An isoleucine on a loop of the target, a YtkA-like domain-containing protein, meets two helices of the 72-residue starting minibinder. Around it lie methionine-rich loop surfaces and strands bearing tyrosines and charged residues.

Target sequence: MEIEVPGAGGKEVMKRAMAFLAAYCLLLGPASADKLELKKKAGEYEVGISIDRNPPVVGDNTLEVKITDAAGNPLENAKVLVNYYMPPMPRMAPMNYKEQAKFKKGRYVLEMSLIMAGPWIIILKITAGEKTTTAKFNFDAH

Starting binder sequence: PPSPLELALEADMRRARRILRKQLRRELRAAANGEVATEEEASMSPEQARRRFQRQLDSYIGYLREQYAALQ

Predicted complex (target, then binder):
């Protein structure tokens, strides 16, 4: 009727369950693109963001911001302030972070550390000379 | 022994502490170097920053516990 389990405690059953779960995850395969890319117009600029995880994850993500003018030329020497936050939630302290992205090789780069899964909002404040432009993006982190 | 769900909760709490500590270290380093992003950051003492860190951590841990309780 029942197969006798040969002296295996919870360790053996747990090892099999963990191996099965790991194998199951591997069978899902890499179906998504390597990066999450979003873009939109903001004033006279075309603003794109790229996140090196797709979907973005709880923990560290690399955010890259590419800004081009109407002629398609990269906007250089701008100040790009990145504000990323979760929508307010009852009885939770605000999760709102601001940091200036650093210009590197035609892009503005920031390490974006996300504390929790769920909806996140990015507000970019782009200052070039006397002009300030904002762009807003949304994503879910996993 | 803890259940798989309890182990997952503990792992999430550890990760949250690590992430928030990293953010705190960035904030303190920026303030020490005079490289703050906003006027509010420029006026915040290290002790005020640590208290904000603790409040954020505590509220998120509470959220995690509620989410995991709902899964049982």
């Amino acid at each position: 009727m029942e197969i006798e389990v040969p002296g295996a405690g919870g360790k053996e059953v747990m090892k099999r369950a963990m191996a099965f779960l790991a194998a199951y995850c591997l069978l899902l395969g890499p179906a998504s693109a390597d990066k999450l890319e979003l873009k939109k117009k903001a004033g006279e600029y075309e603003v794109g963001i790229s996140i090196d995880r797709n979907p973005p994850v709880v923990g560290d993500n690399t955010l890259e911001v590419k800004i081009t003018d109407a002629a398609g030329n990269p906007l250089e020497n701008a100040k790009v302030l990145v504000n990323y936050y979760m929508p307010p939630m009852p009885r939770m302290a605000p999760m709102n972070y601001k940091e200036q992205a650093k210009f590197k090789k035609g892009r503005y780069v920031l390490e974006m550390s996300l504390i929790m899964a769920g909806p996140w909002i990015i507000i970019l404040k782009i200052t070039a000379g006397e002009k300030t432009t904002t762009a807003k993006f949304n994503f879910d982190a996993h | 022994p803890p259940s798989p769900l309890e182990l997952a909760l503990e792992a999430d709490m550890r990760r949250a502490r690590r992430i928030l500590r990293k953010q705190l270290r960035r904030e303190l380093r920026a303030a020490a170097n005079g490289e703050v992003a906003t006027e509010e950051e420029a006026s915040m003492s290290p002790e005020q920053a640590r208290r904000r860190f603790q409040r954020q951590l505590d509220s998120y841990i509470g959220y995690l516990r509620e989410q995991y309780a709902a899964l049982q």

This target residue, Ile115, contacts Ile19 and Leu20 of the binder's first helix and Tyr60 of its third. All structures and outcomes here are computed predictions rather than measurements. Each variant is compared with the parent sequence, the best design so far, and only improvements are carried forward.

## Variant 1: Q23A

Binder Gln23, in the first helix, hydrogen-bonds to target Tyr84 and rests against target Tyr97. With Q23A, predicted binding weakens. The variant cannot be placed reliably, but alanine presumably offers too little reach and polarity here.

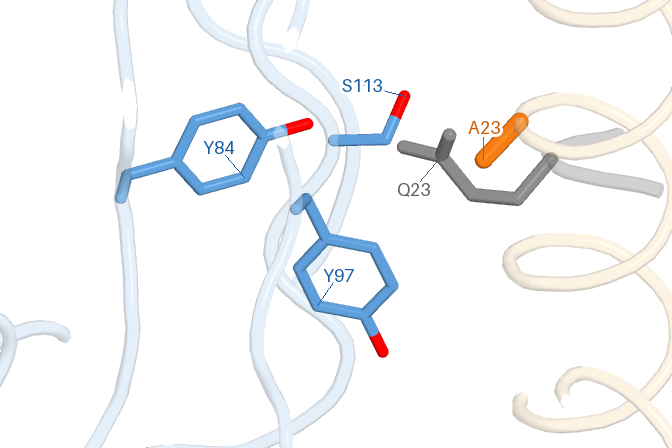
Q23A near target Tyr84, Tyr97 and Ser113, with the old side chain gray, the new one orange and target residues blue. Only one of the repeated predictions is pictured each time, with dashes for its possible hydrogen bonds; a bond that most other predictions lack is treated as absent in the text.

## Variant 2: Q23R

Q23R puts arginine beside the same two target tyrosines. The model suggests that this variant binds about as well as the parent sequence. Arginine keeps both contacts, touches target Ser113 and forms a salt bridge with target Glu99. The cost of ordering a long, charged side chain may offset these additions.

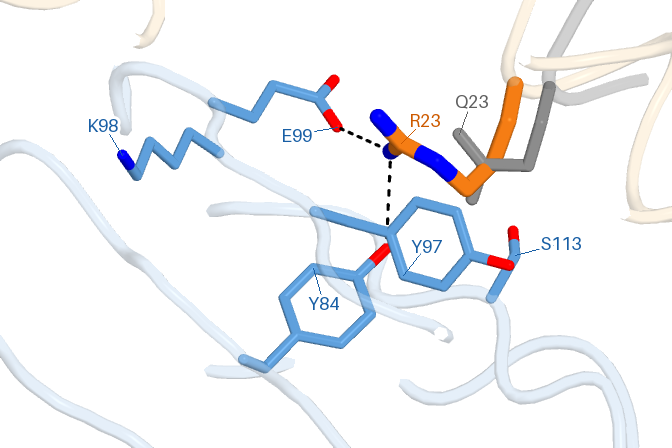
Q23R near target Tyr84, Tyr97, Glu99 and Ser113.

## Variant 3: R26M

Binder Arg26, a helical turn further along, lies against target Glu111 and hydrogen-bonds to target Ser113. Given R26M, the variant is expected to fall short of the parent sequence. Its binding geometry is uncertain, so the cause remains open, although methionine cannot donate arginine's hydrogen bond.

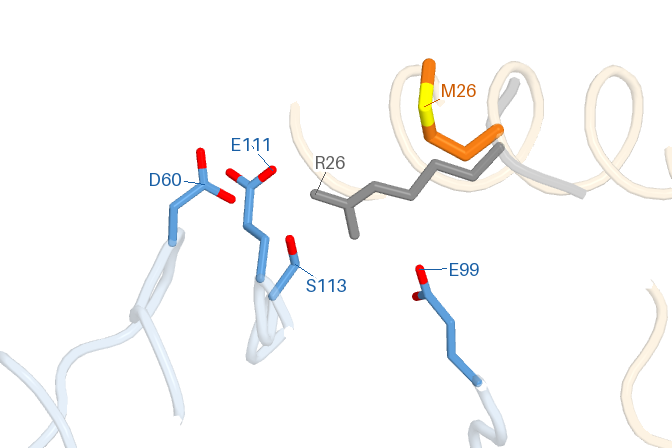
R26M overlaid on the parent's pose, near target Asp60, Glu99, Glu111 and Ser113.

## Variant 4: E41Q

Binder Glu41, in the second helix, only grazes target Lys98. E41Q yields a better predicted binder and enters the parent sequence. Glutamine hydrogen-bonds to the backbone of that lysine, probably because its amide supplies a donor that the carboxylate lacks.

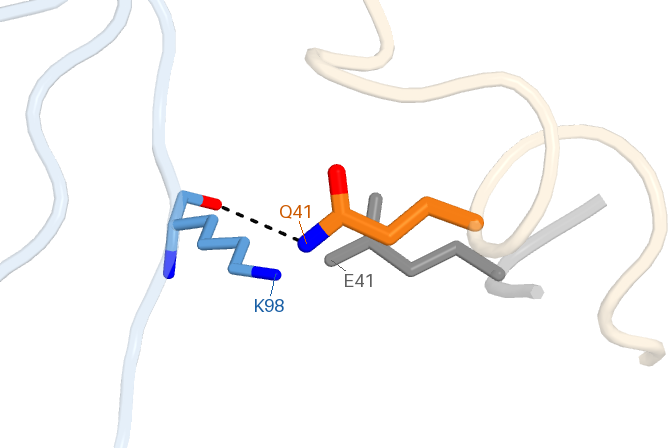
E41Q beside target Lys98.

## Variant 5: S59I

Binder Ser59, in the third helix, touches target Ala93 and hydrogen-bonds to its backbone. Introduced into the binder, S59I compromises predicted affinity. Isoleucine contacts target Met92 and Ala93, but the hydrogen bond disappears and binder Tyr63 loses target Met89. A small hydroxyl side chain seems to fit this loop better.

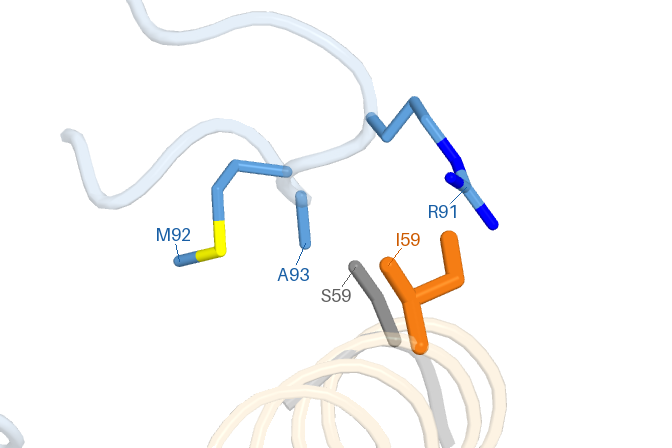
S59I near target Arg91, Met92 and Ala93.

## Variant 6: R26I

In the current parent, binder Arg26 forms a salt bridge with target Glu99 alongside its contacts with target Glu111 and Ser113. With R26I, modelled binding holds about steady, and arginine stays. Isoleucine touches only Glu99, and a few contacts elsewhere lapse. Others may compensate: binder Lys22 takes up target Glu111 and Ser113, while binder Tyr60 hydrogen-bonds to the backbone of target Ile115.

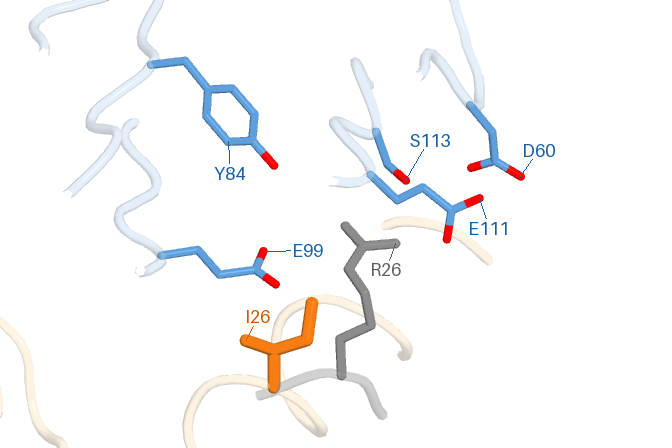
R26I near target Asp60, Glu99, Glu111 and Ser113.

## Variant 7: R52F

Binder Arg52, in the third helix, has no persistent target contact. With R52F in place, the model suggests poorer binding. Phenylalanine finds no partner either, so the contacts do not explain the decline.

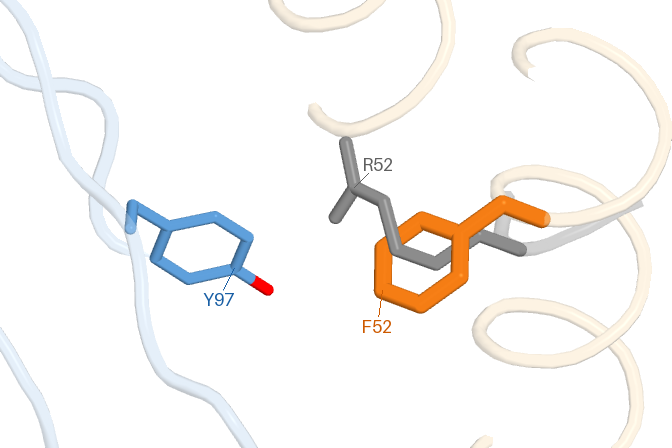
R52F near target Tyr97.

## Variant 8: Q23N

Binder Gln23 now touches target Tyr97 and Ser113, with hydrogen bonds to target Tyr84 and the Ser113 backbone. Given Q23N, the variant is expected to surpass the parent sequence, and replaces it. Asparagine gives up Tyr84 but keeps the Tyr97 contact and the backbone bond. Binder Arg52 gains a hydrogen bond to the backbone of target Asn96, and binder Tyr60 reaches target Met92. The shorter amide may let the helices settle more favorably.

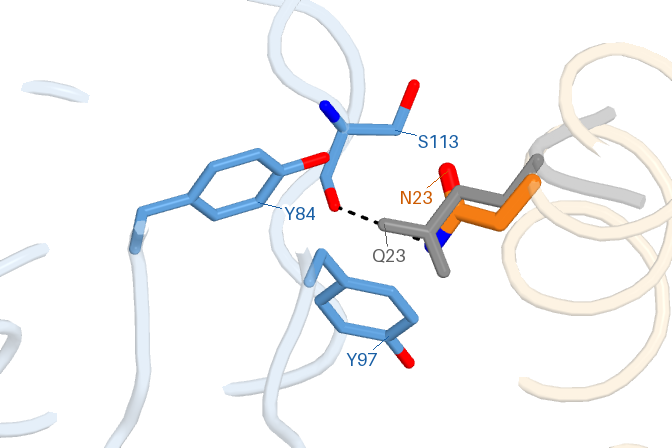
Q23N near target Tyr84, Tyr97 and Ser113.

## Variant 9: M44E

Binder Met44 occupies a loop and makes no lasting target contact. M44E brings essentially no change in predicted binding and is not retained. Glutamate is equally unengaged, and the contacts gained and lost elsewhere appear to balance.

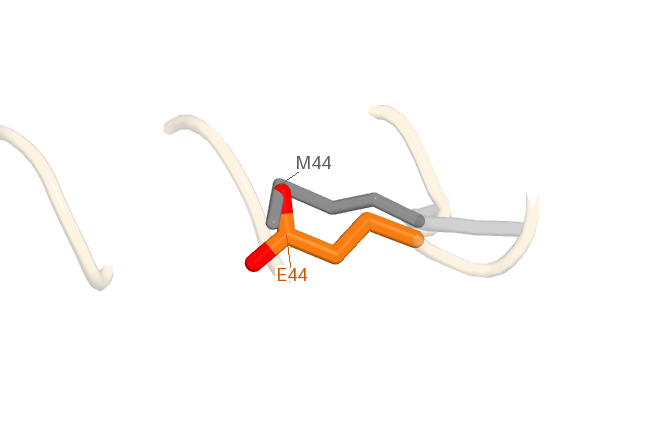
M44E, with no target residue close enough to draw.

## Variant 10: A16G

Binder Ala16, in the first helix, brushes target Ile115. Introducing A16G improves computed affinity, and the mutation is kept. Glycine also only skims Ile115, while binder Asn23 gains a hydrogen bond to target Tyr97 and binder Tyr60 loses target Met92. Although glycine usually destabilizes helices, removing the methyl group may allow better seating here.

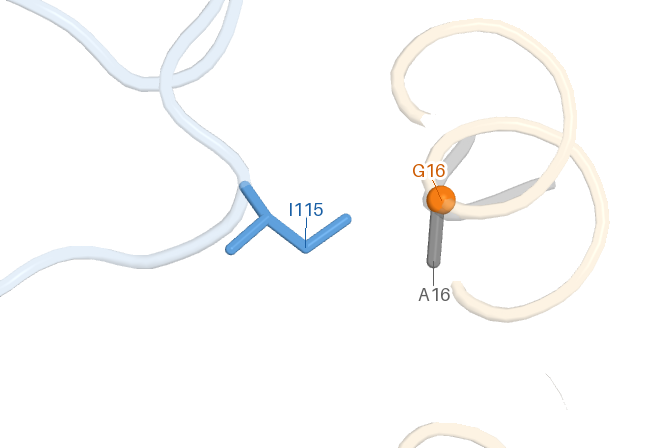
A16G beside target Ile115.

## Variant 11: F53I

Binder Phe53, in the third helix, does not consistently touch the target. With F53I, predicted binding weakens. Isoleucine makes no steady contact either. Binder Arg26 gains a salt bridge to target Glu99, but binder Asn23 loses both hydrogen bonds, suggesting that the ring supports the interface indirectly.

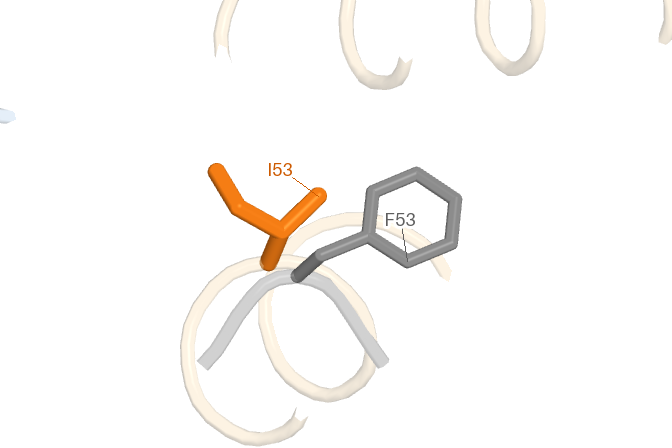
F53I, with no target residue within drawing range.

## Variant 12: N23Q

Binder Asn23 rests on target Tyr97 and hydrogen-bonds to it and to the backbone of target Ser113. With N23Q restoring the original residue, the model suggests weaker binding. Glutamine keeps the backbone bond but trades the Tyr97 hydrogen bond for one to target Tyr84, again implying that the shorter amide fits better.

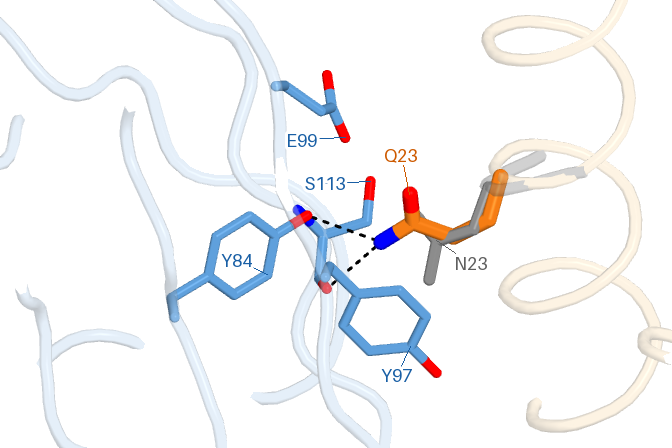
N23Q near target Tyr84, Tyr97, Glu99 and Ser113.

## Variant 13: L20R

Binder Leu20, in the first helix, sits against target Ile115. Given L20R, the variant is expected to fall far short of the parent sequence. No reliable bound arrangement emerges, plausibly because a charged group is costly to bury against this hydrophobic surface.

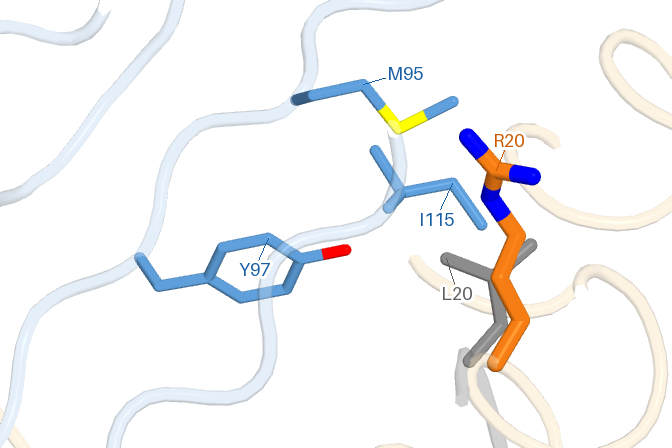
L20R overlaid on the parent's pose, near target Met95, Tyr97 and Ile115.

## Variant 14: R65D

Binder Arg65, in the third helix, has no regular partner on the target. R65D makes little difference to predicted binding. Aspartate has no partner either, which probably explains why the charge reversal is tolerated.

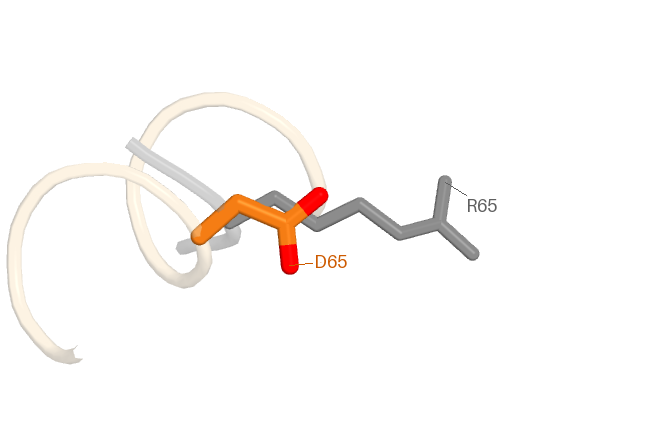
R65D, with no target residue near enough to show.

## Variant 15: R26L

Binder Arg26 now forms a salt bridge with target Asp60 and still engages target Glu111 and Ser113. Introduced here, R26L severely compromises predicted affinity. Leucine scarcely reaches target Glu99. Binder Ile19 loses target Gly59, and binder Asn23 loses its hydrogen bond to target Tyr97. Binder Lys22 picks up Ser113 without the Glu111 salt bridge seen with R26I, so compensation may be incomplete, although the two variants have different parents.

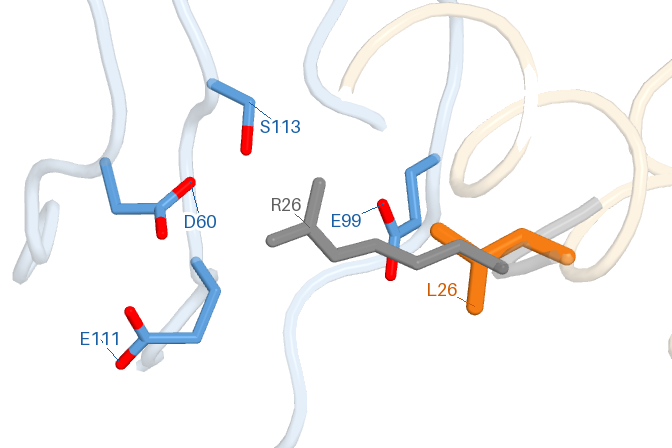
R26L near target Asp60, Glu99, Glu111 and Ser113.

## Variant 16: M13K

Binder Met13, in the first helix, lacks a stable target contact. With M13K, modelled binding stays about level. Lysine likewise engages nothing, suggesting a position outside the interface.

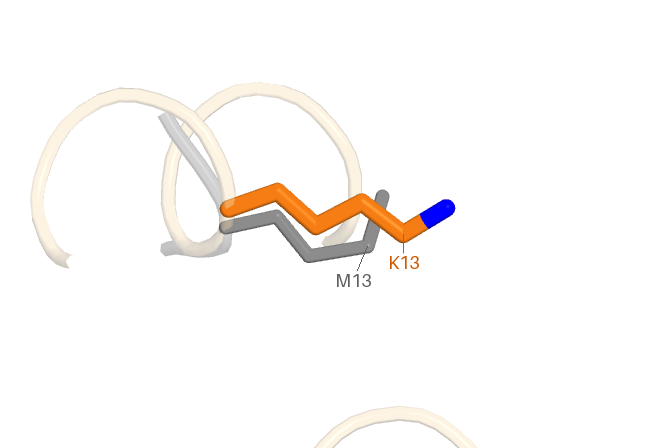
M13K, with no target residue close enough to draw.

## Variant 17: E27Y

Binder Glu27, in the first helix, makes no sustained target contact. With E27Y in place, the model suggests far poorer binding. Tyrosine gains no steady partner. Binder Arg26 pairs with target Glu99, but binder Asn23 loses target Tyr97 and binder Arg52 loses target Asn96. The bulky ring may disturb the neighboring fit.

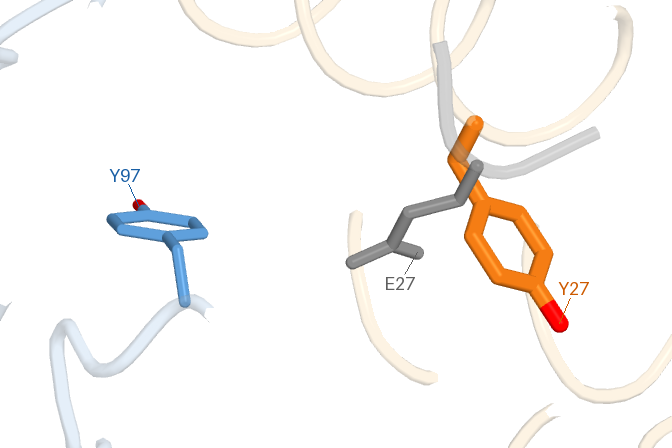
E27Y near target Tyr97.

## The resulting design and the target's preferences

The best design combines A16G, Q23N and E41Q and is predicted to bind far better than the starting binder, with a confidently modelled interface.

Final binder sequence: PPSPLELALEADMRRGRRILRKNLRRELRAAANGEVATEEQASMSPEQARRRFQRQLDSYIGYLREQYAALQ

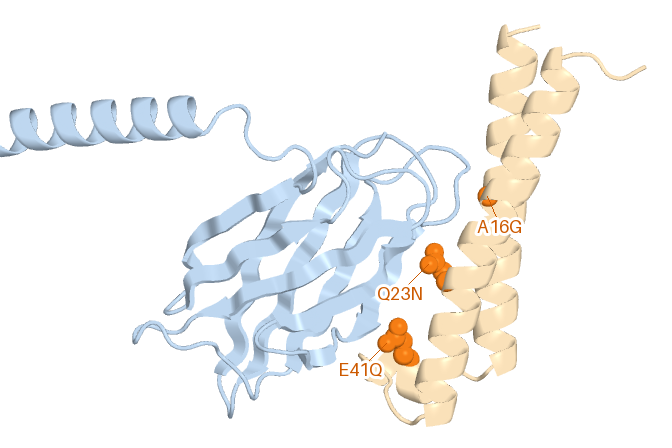
The final complex, with the target pale blue, the binder pale orange and the side chains that differ from the start as orange spheres.

The predictions favor a hydrophobic center, with binder Ile19, Leu20 and Tyr60 around target Ile115, and binder Tyr63 against target Met89, Met92 and Met116. Of these binder positions, only 20 is probed by mutation. At the edge of this patch, glycine is preferred to alanine at binder position 16.

Around the center, the predictions favor polar side chains sized to reach the target's backbone: binder Asn23 for target Ser113, binder Gln41 for target Lys98, and binder Ser59 for target Ala93. Binder Arg52 and Gln56 make similar bonds. Binder Lys22 and Arg26 complement the acidic surface at target Asp60 and Glu111, while binder Glu35 and Glu66 pair with target Lys102 and Arg91, respectively.

In the binder, the predictions disfavor arginine at 20, alanine or glutamine at 23, isoleucine at 59, and methionine or leucine at 26, although isoleucine is tolerated there in one background. Charge changes at 13, 44 and 65 appear neutral. A lack of direct contact does not make a position free to vary, however, since E27Y, R52F and F53I all weaken predicted binding.